The binder covers a mostly helical surface of a Streptomyces polyketide synthesis cyclase. One helical stretch presents charged side chains interspersed with small nonpolar ones. Beside it lies a hydrophobic patch drawn largely from loops and a strand, and another helix borders the site.

Target sequence: MADRILIVARMAPDNAEKVAALFAASDEQSLPADLGVTRRELFRYQDDLYFHLVEFAGDADRAMAAARIREDFRQLCADLDPLIRPYDPVTWRSPADATATPFYRWTPEEGALRP

Starting antibody Fv: VH: EVQLVESGGGLVQPGGSLRLSCAASGFTFSKFLMNWVRQAPGKGLEWVGEIEGKIGSDTTHYAESVKGRFTISRDDSKNSLYLQMNSLKTEDTAVYYCARLLRVQFWNPDSNENKNPWGQGTTVTVSS VL: DIVMTQTPLSLSVTPGQPASISCKSSQSLLGLFGLNYLNWVLQKPGQSPQRLIYEASNRASGVPDRFSGSGSGTDFTLKISRVEAEDVGVYYCMQNLYQVTFGQGTKLEIK

The predicted pose of the binder on its target:
């Protein structure tokens, strides 16, 4: 079953092209296929809001656990970190704080779900 | 095998100009963000500026103390990093280092990719 | 700019005794993806700087295991379990999450 993560953070609008280029370079390599990534969409809103929707063919938690030990993933994260900041630096404690909590989903196949 | 070698330092009068060079070897130079760091006599390390690698389109950033007076450039075909210093002041007197200051290291401790080389430094003296 | 504040600025240590250096950053160095962009750099007398610790707690290649780093976010510590004569020099904390900044340095001397 497909699984999704929505990351919420801050990004200056001038960083959008550089962030897209970093993901484009990484997405041409083996990392997304090895993690089972089936979709990546990046959004910005207003001055500095950043949204990253990523979809996995399998379990997102397992994919992210596997990613954390990969050198290519670590390098991508290090390249992105100067460009994308925590949403609220005062309350920031861990990467899980950037992940939005799902509370409703609907598809024709699944119907209405409360995760 | 991974090396950075600075050159071009010297004595210059206030208001003068000087161009420093840094020759890189032993790694894929174009891939990496590079830094200039300086150290005034008897003082600590001070970051001067950076130039991004190929993916970052050679974007530069500078310390406020040198902004508008110093320009960083690179020539990836020559594995070379440059610092053009204009309108020099006595407070610019320092040893200047080029450095690769990696954010993330590969887990293999023997990899050249995990080296964090600094050059030997080149001395700039700005004095009347 | 991220301000890095080291304490103490000077240490005089008897060989074989421990040493501890504190570094505090004005902003969190913990990135969105869980990496701490805090490094410890040593400059021995007459030498270029060399990195000791990266990612707050990982020893660089060839660094003895008597050096250890700890901390996360804004508060970091470098410890030397038993100081040796070769450890003399100036220790800097350095952040490289954003544009690089250094602490003031801590001069380590043998008593």
């Amino acid at each position: 079953m497909a699984d999704r993560i929505l990351i919420v953070a801050r990004m200056a609008p001038d960083n959008a092209e550089k962030v897209a280029a970093l993901f484009a370079a990484s997405d041409e390599q083996s990392l997304p296929a090895d993690l089972g990534v089936t979709r990546r969409e990046l959004f910005r809103y207003q001055d500095d809001l950043y949204f990253h929707l990523v979809e996995f063919a399998g379990d997102a938690d397992r994919a992210m656990a596997a990613a954390r030990i990969r050198e290519d993933f670590r390098q991508l994260c290090a390249d992105l970190d100067p460009l994308i900041r925590p949403y609220d630096p005062v309350t920031w404690r861990s990467p899980a704080d950037a992940t939005a909590t799902p509370f409703y989903r609907w598809t024709p196949e699944e119907g209405a779900l409360r995760p | 095998e991974v090396q950075l070698v600075e050159s071009g330092g010297g004595l210059v009068q206030p208001g003068g100009s000087l161009r420093l060079s840094c020759a890189a070897s032993g790694f894929t130079f174009s891939k990496f963000l590079m830094n200039w760091v300086r150290q005034a006599p008897g003082k600590g390390l001070e970051w001067v500026g950076e130039i991004e690698g190929k993916i970052g389109s050679d974007t530069t950033h500078y310390a406020e103390s040198v902004k508008g007076r110093f320009t960083i450039s690179r020539d990836d075909s020559k594995n070379s990093l440059y610092l053009q210093m204009n309108s020099l002041k006595t407070e610019d007197t320092a040893v200047y280092y080029c450095a690769r200051l990696l954010r993330v290291q590969f887990w293999n401790p023997d990899s050249n990719e995990n080296k964090n080389p600094w050059g030997q430094g080149t001395t700039v003296t700005v004095s009347s | 700019d991220i301000v890095m504040t080291q304490t103490p600025l000077s240490l005089s240590v008897t060989p074989g005794q421990p040493a501890s250096i504190s570094c505090k950053s004005s902003q969190s160095l913990l990135g969105l993806f869980g990496l701490n962009y805090l490094n410890w750099v040593l400059q021995k007398p007459g030498q270029s700087p060399q990195r000791l610790i990266y990612e707050a707690s990982n020893r660089a290649s060839g660094v003895p295991d008597r050096f250890s780093g700890s901390g996360s976010g804004t508060d970091f510590t470098l410890k030397i379990s038993r100081v040796e004569a070769e450890d003399v020099g100036v220790y800097y904390c350095m952040q490289n999450l954003y544009q690089v900044t250094f602490g003031q340095g801590t001069k380590l001397e043998i008593k």

Residues are numbered sequentially along each chain, without an antibody numbering scheme. Nothing here has been assayed: the structures and all effects on binding are computed predictions.

At the start, light-chain Leu32, Tyr37 and Leu97 gather around target Asp81, while the heavy-chain CDR-H3 loop lies along the target from Glu71 to Pro82. Each candidate is a variant of the running best and is ranked against it.

## Light-chain Glu55Tyr and Leu97Trp

In essence, light-chain Glu55Tyr with Leu97Trp pushes predicted binding sharply downward. In the starting design, Glu55 forms a salt bridge with target Arg74, and Leu97 rests against target Asp81. The variant cannot be placed reliably on the target. Tyrosine gives up the complementary charge and tryptophan may crowd the aspartate, so either swap could be responsible. Neither is kept.

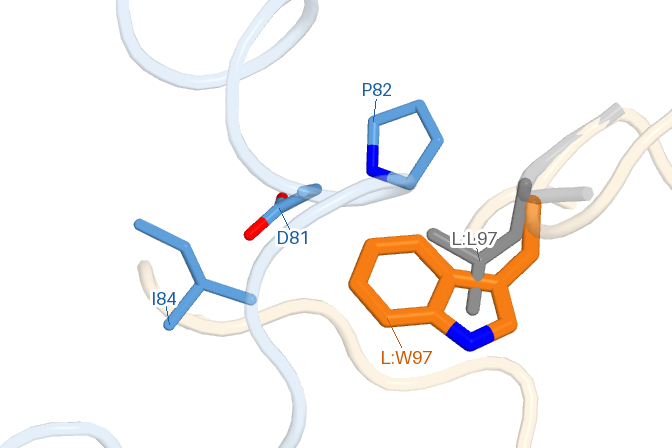
Light-chain Leu97Trp overlaid on the earlier pose near target Asp81, Pro82 and Ile84, with the old side chain gray, the new one orange and the target residues blue. Here and below, any dashes link polar atoms that lie close in one sampled model; a bond that most other predictions lack is treated as absent in the text.

## Heavy-chain Thr59Lys

The verdict on heavy-chain Thr59Lys is that it seems to help predicted binding. Neither threonine nor lysine holds a steady target contact from this CDR-H2 position. Elsewhere, heavy-chain Phe106 gains packing against target Gln75, but the contacts offer no direct explanation. Lys59 is carried forward.

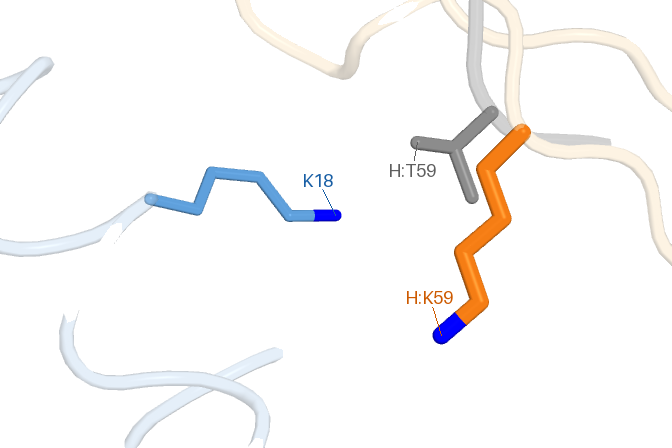
Heavy-chain Thr59Lys, shown with target Lys18.

## Heavy-chain Val104Met and light-chain Leu32Tyr

Relative to the running best, heavy-chain Val104Met with light-chain Leu32Tyr is predicted to strongly disfavor complex formation. Val104 lies against target Gln75 and Ala78. Leu32 nestles among target Ala9, Ile84, Trp92 and Ala98 and makes a backbone hydrogen bond to Asp81. Both replacements are larger and may overfill these sites, though no dependable pose emerges to show it. Both are dropped.

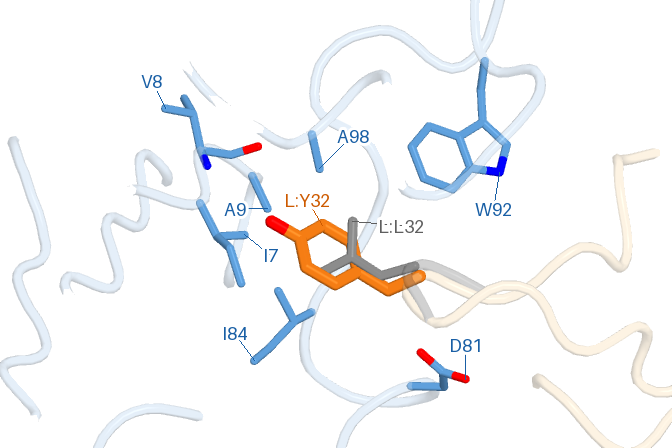
Light-chain Leu32Tyr superimposed on the earlier pose among target Ala9, Asp81, Ile84, Trp92 and Ala98.

## Light-chain Phe33Tyr and Gly34Asn

Against the target, the light-chain Phe33Tyr and Gly34Asn variant is expected to perform far worse than the running best. Phe33 contacts target Cys77 and Leu80, and Gly34 grazes target Pro95. After the swaps, the binder's placement is uncertain. A hydroxyl may be costly to bury against nonpolar neighbors, and asparagine may not fit where glycine does. The running best stands.

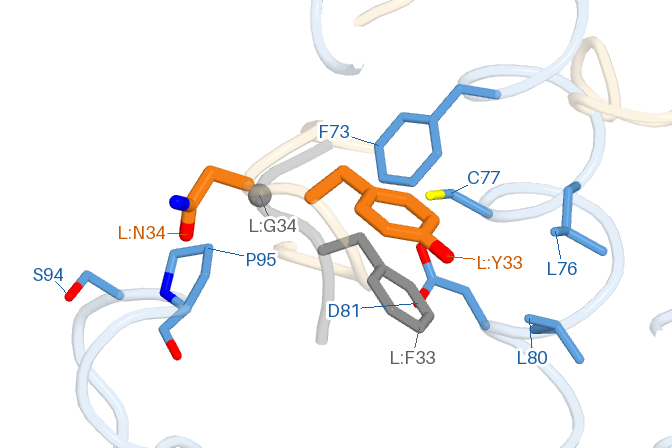
Light-chain Phe33Tyr and Gly34Asn overlaid on the earlier pose near target Cys77, Leu80 and Pro95.

## Light-chain Leu97Tyr

Put simply, light-chain Leu97Tyr drives modelled binding steeply downward. Leucine meets target Asp81 from CDR-L3, whereas the tyrosine variant has no well-defined binding mode. Together with the earlier tryptophan variant, this suggests that the position has little room for an aromatic ring. Leu97 stays.

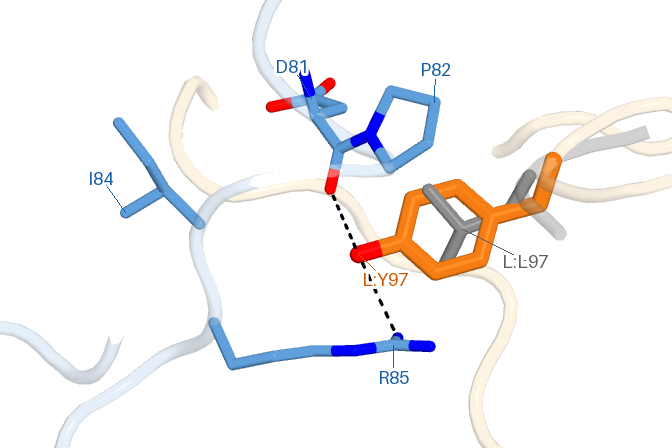
Light-chain Leu97Tyr beside target Asp81, Pro82, Ile84 and Arg85.

## Heavy-chain Phe106His and light-chain Gly31His

The assessment of heavy-chain Phe106His with light-chain Gly31His is that the pair seems to hurt predicted binding badly. Phe106 leans on target Glu71 and Gln75, while Gly31 only brushes target Asp81 and Trp92. The new contacts cannot be assigned with confidence. One histidine makes a packing side chain more polar and the other adds bulk within CDR-L1, but their effects cannot be separated. Neither is retained.

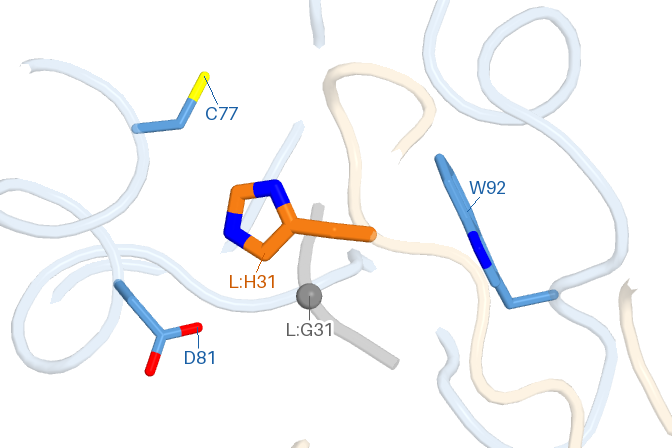
Light-chain Gly31His with target Cys77, Asp81 and Trp92.

## Heavy-chain Phe106Pro and light-chain Tyr98Phe

Compared with the running best, heavy-chain Phe106Pro with light-chain Tyr98Phe seems to greatly disfavor complex formation in the model. Beforehand, Phe106 touches target Glu71 and Gln75, and Tyr98 covers target Pro82 and Arg85. Afterward, no trustworthy arrangement is found. Proline could distort the CDR-H3 backbone, or the tyrosine hydroxyl could matter beside the arginine. The pair is set aside.

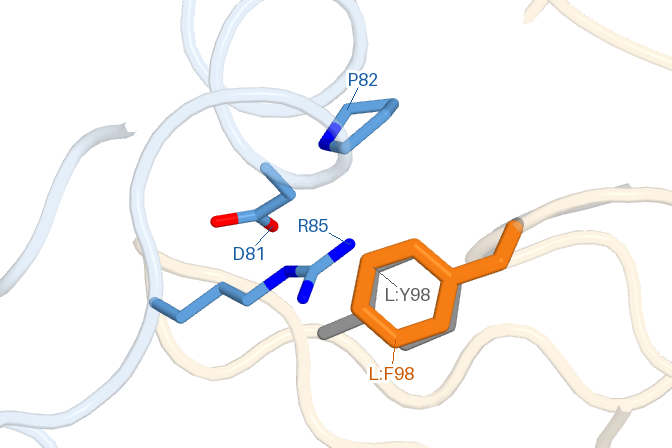
Light-chain Tyr98Phe placed on the earlier pose next to target Asp81, Pro82 and Arg85.

## Light-chain Gly31Val

Against the target, the light-chain Gly31Val variant is predicted to fare much worse than the running best. Glycine makes only glancing contact with target Asp81 and Trp92, yet valine alone leaves the complex poorly defined. The loop probably needs glycine's small size or backbone freedom, which would also fit the earlier histidine variant. Gly31 remains.

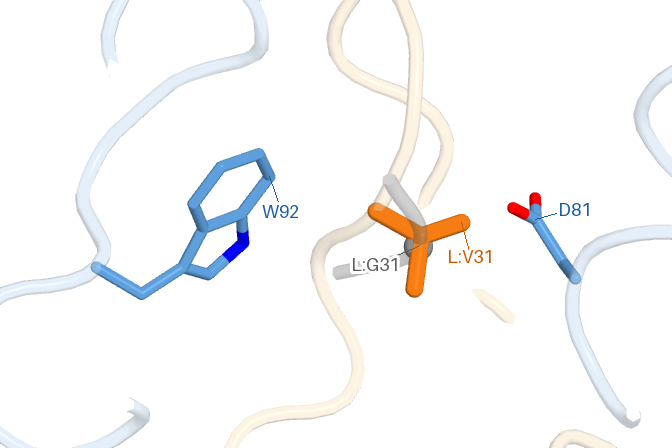
Light-chain Gly31Val superimposed on the earlier pose by target Asp81 and Trp92.

## Heavy-chain Gly56Leu and Trp107Arg

Overall, heavy-chain Gly56Leu with Trp107Arg pushes predicted binding upward. Where glycine scarcely reaches target Lys18, leucine packs against both Lys18 and Leu22. Arg107 preserves tryptophan's packing and backbone hydrogen bond with target Glu71. Heavy-chain Ile55 gains contact with target Ala25, while heavy-chain Glu52 loses its salt bridge to Lys18.

Broader nonpolar contact with the bordering helix may outweigh that loss, and a positive charge near Glu71 may also help. Neither swap can be credited alone, and both are carried forward.

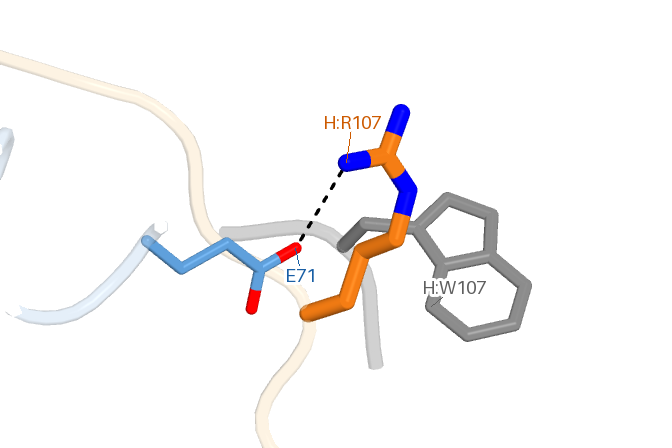
Heavy-chain Trp107Arg beside target Glu71.

## Light-chain Tyr37Gly and Tyr98Gly

The verdict on light-chain Tyr37Gly with Tyr98Gly is that the pair seems to harm computed binding severely. Tyr37 lies against target Ala78 and Asp81 and hydrogen-bonds to the latter, while Tyr98 rests on target Pro82 and Arg85. Glycine can supply none of these side-chain interactions, which plausibly explains why the variant lacks a reliable pose. Both tyrosines stay.

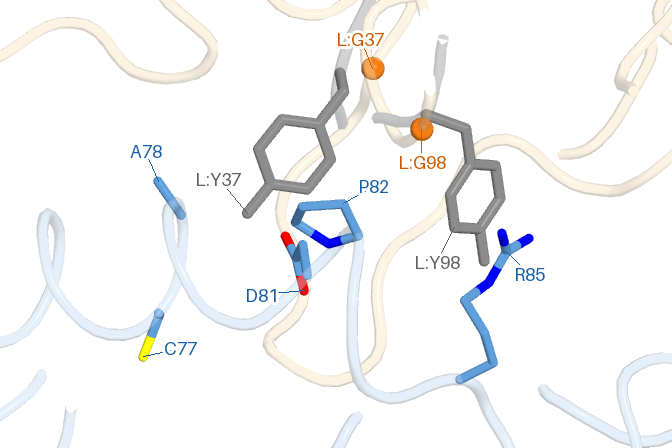
Light-chain Tyr37Gly and Tyr98Gly with target Ala78, Asp81, Pro82 and Arg85.

## Heavy-chain Lys59Thr

Relative to the running best, heavy-chain Lys59Thr seems to leave predicted complex formation essentially unaffected. In this background, lysine and threonine both touch target Lys18. The earlier advantage of lysine may therefore depend on its surroundings, which now include heavy-chain Leu56. The running best keeps Lys59.

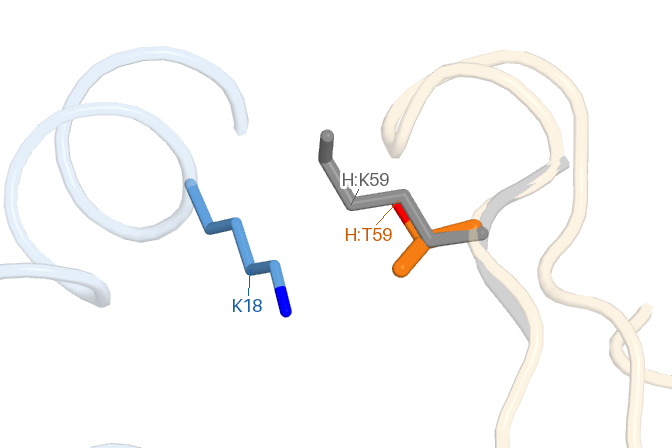
Heavy-chain Lys59Thr next to target Lys18.

## Heavy-chain Ile55Leu and light-chain Glu55Arg

Against the target, the variant with heavy-chain Ile55Leu and light-chain Glu55Arg is modelled as far worse than the running best. Ile55 sits on target Leu22 and Ala25, and Glu55 pairs with target Arg74. The variant's own contacts are uncertain. Turning a salt bridge into a meeting of like charges is the more obvious hazard, but leucine's different branching could contribute. Both swaps are discarded.

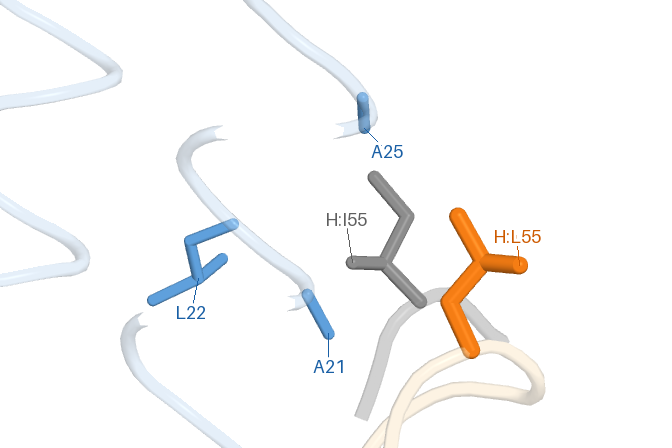
Heavy-chain Ile55Leu overlaid on the earlier pose near target Ala21, Leu22 and Ala25.

## Light-chain Leu32Lys

In short, light-chain Leu32Lys sends predicted binding far downward. Lysine retains the backbone hydrogen bond to target Asp81 and still touches Ile84 and Trp92, but loses Ala9 and Ala98. The binder shifts, and light-chain Leu30 gives up its backbone hydrogen bond to target Trp92. The patch apparently accommodates a compact hydrocarbon better than a long, charged side chain. Leu32 is retained.

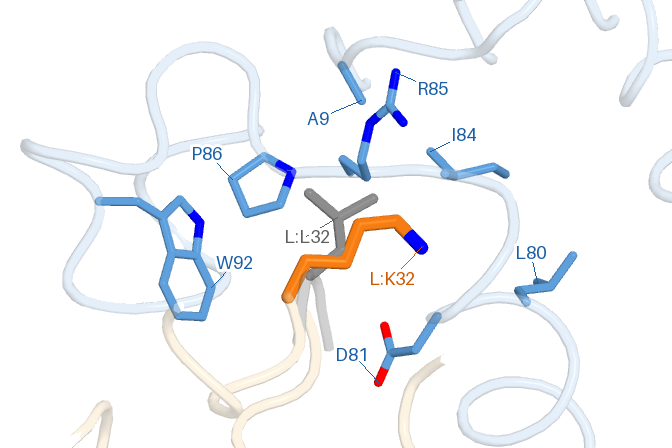
Light-chain Leu32Lys among target Ala9, Asp81, Ile84 and Trp92.

## Heavy-chain Lys59Thr and Phe106Gly

The assessment of heavy-chain Lys59Thr with Phe106Gly is that the pair seems to help modelled binding. Thr59 maintains the contact with target Lys18, while Gly106 only skims target Glu71, against which phenylalanine packs. Since Lys59Thr alone is about neutral in this same background, the gain probably comes from Phe106Gly. Reduced contact does not explain it, though glycine might let CDR-H3 settle with less strain. Both swaps are kept.

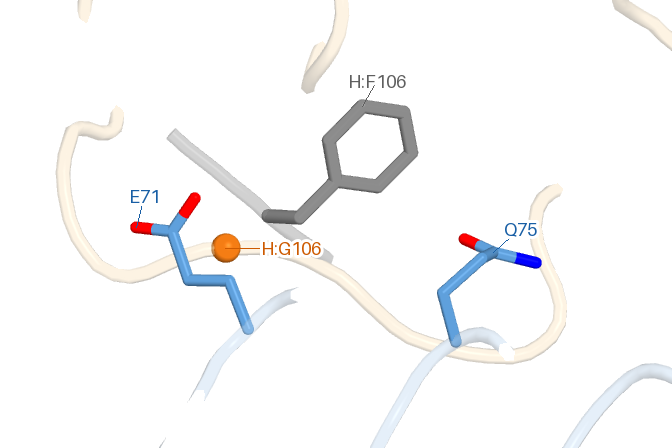
Heavy-chain Phe106Gly with target Glu71 and Gln75.

## What the target asks of a binder

The highest-ranked design carries heavy-chain Gly56Leu, Phe106Gly and Trp107Arg, with heavy-chain position 59 back at threonine and the light chain unchanged. It is predicted to bind far better than the start, and its modelled interface is moderately confident.

Final sequence: VH: EVQLVESGGGLVQPGGSLRLSCAASGFTFSKFLMNWVRQAPGKGLEWVGEIEGKILSDTTHYAESVKGRFTISRDDSKNSLYLQMNSLKTEDTAVYYCARLLRVQGRNPDSNENKNPWGQGTTVTVSS VL: DIVMTQTPLSLSVTPGQPASISCKSSQSLLGLFGLNYLNWVLQKPGQSPQRLIYEASNRASGVPDRFSGSGSGTDFTLKISRVEAEDVGVYYCMQNLYQVTFGQGTKLEIK

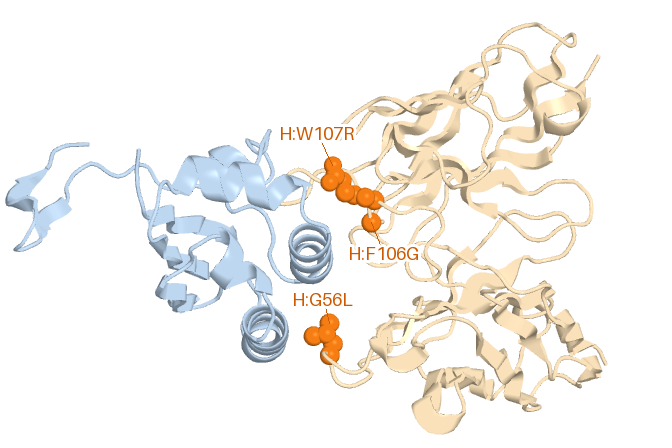
The whole final complex, with the target pale blue, the binder pale orange and the side chains that differ from the start as orange spheres.

The predictions favor a light chain fitted closely around target Asp81. The clearest preferences, from single swaps, are for light-chain Leu32 in the hydrophobic patch, Gly31 beside it and an aliphatic Leu97. Paired swaps give less direct support for light-chain Phe33 on nonpolar surface, Tyr37 as a hydrogen-bond partner for Asp81, Tyr98 over target Pro82 and Arg85, and an acidic Glu55 opposite target Arg74.

The heavy chain appears more adaptable. The favored arrangement sets its hydrophobic Ile55 and Leu56 against the helix bearing target Leu22, its Arg103 and Val104 over target Ala78, and its Gly106 and Arg107 near target Glu71. The predictions argue against adding bulk or burying charge in the light-chain contact loops, stripping away their tyrosines, or removing the negative charge that faces Arg74.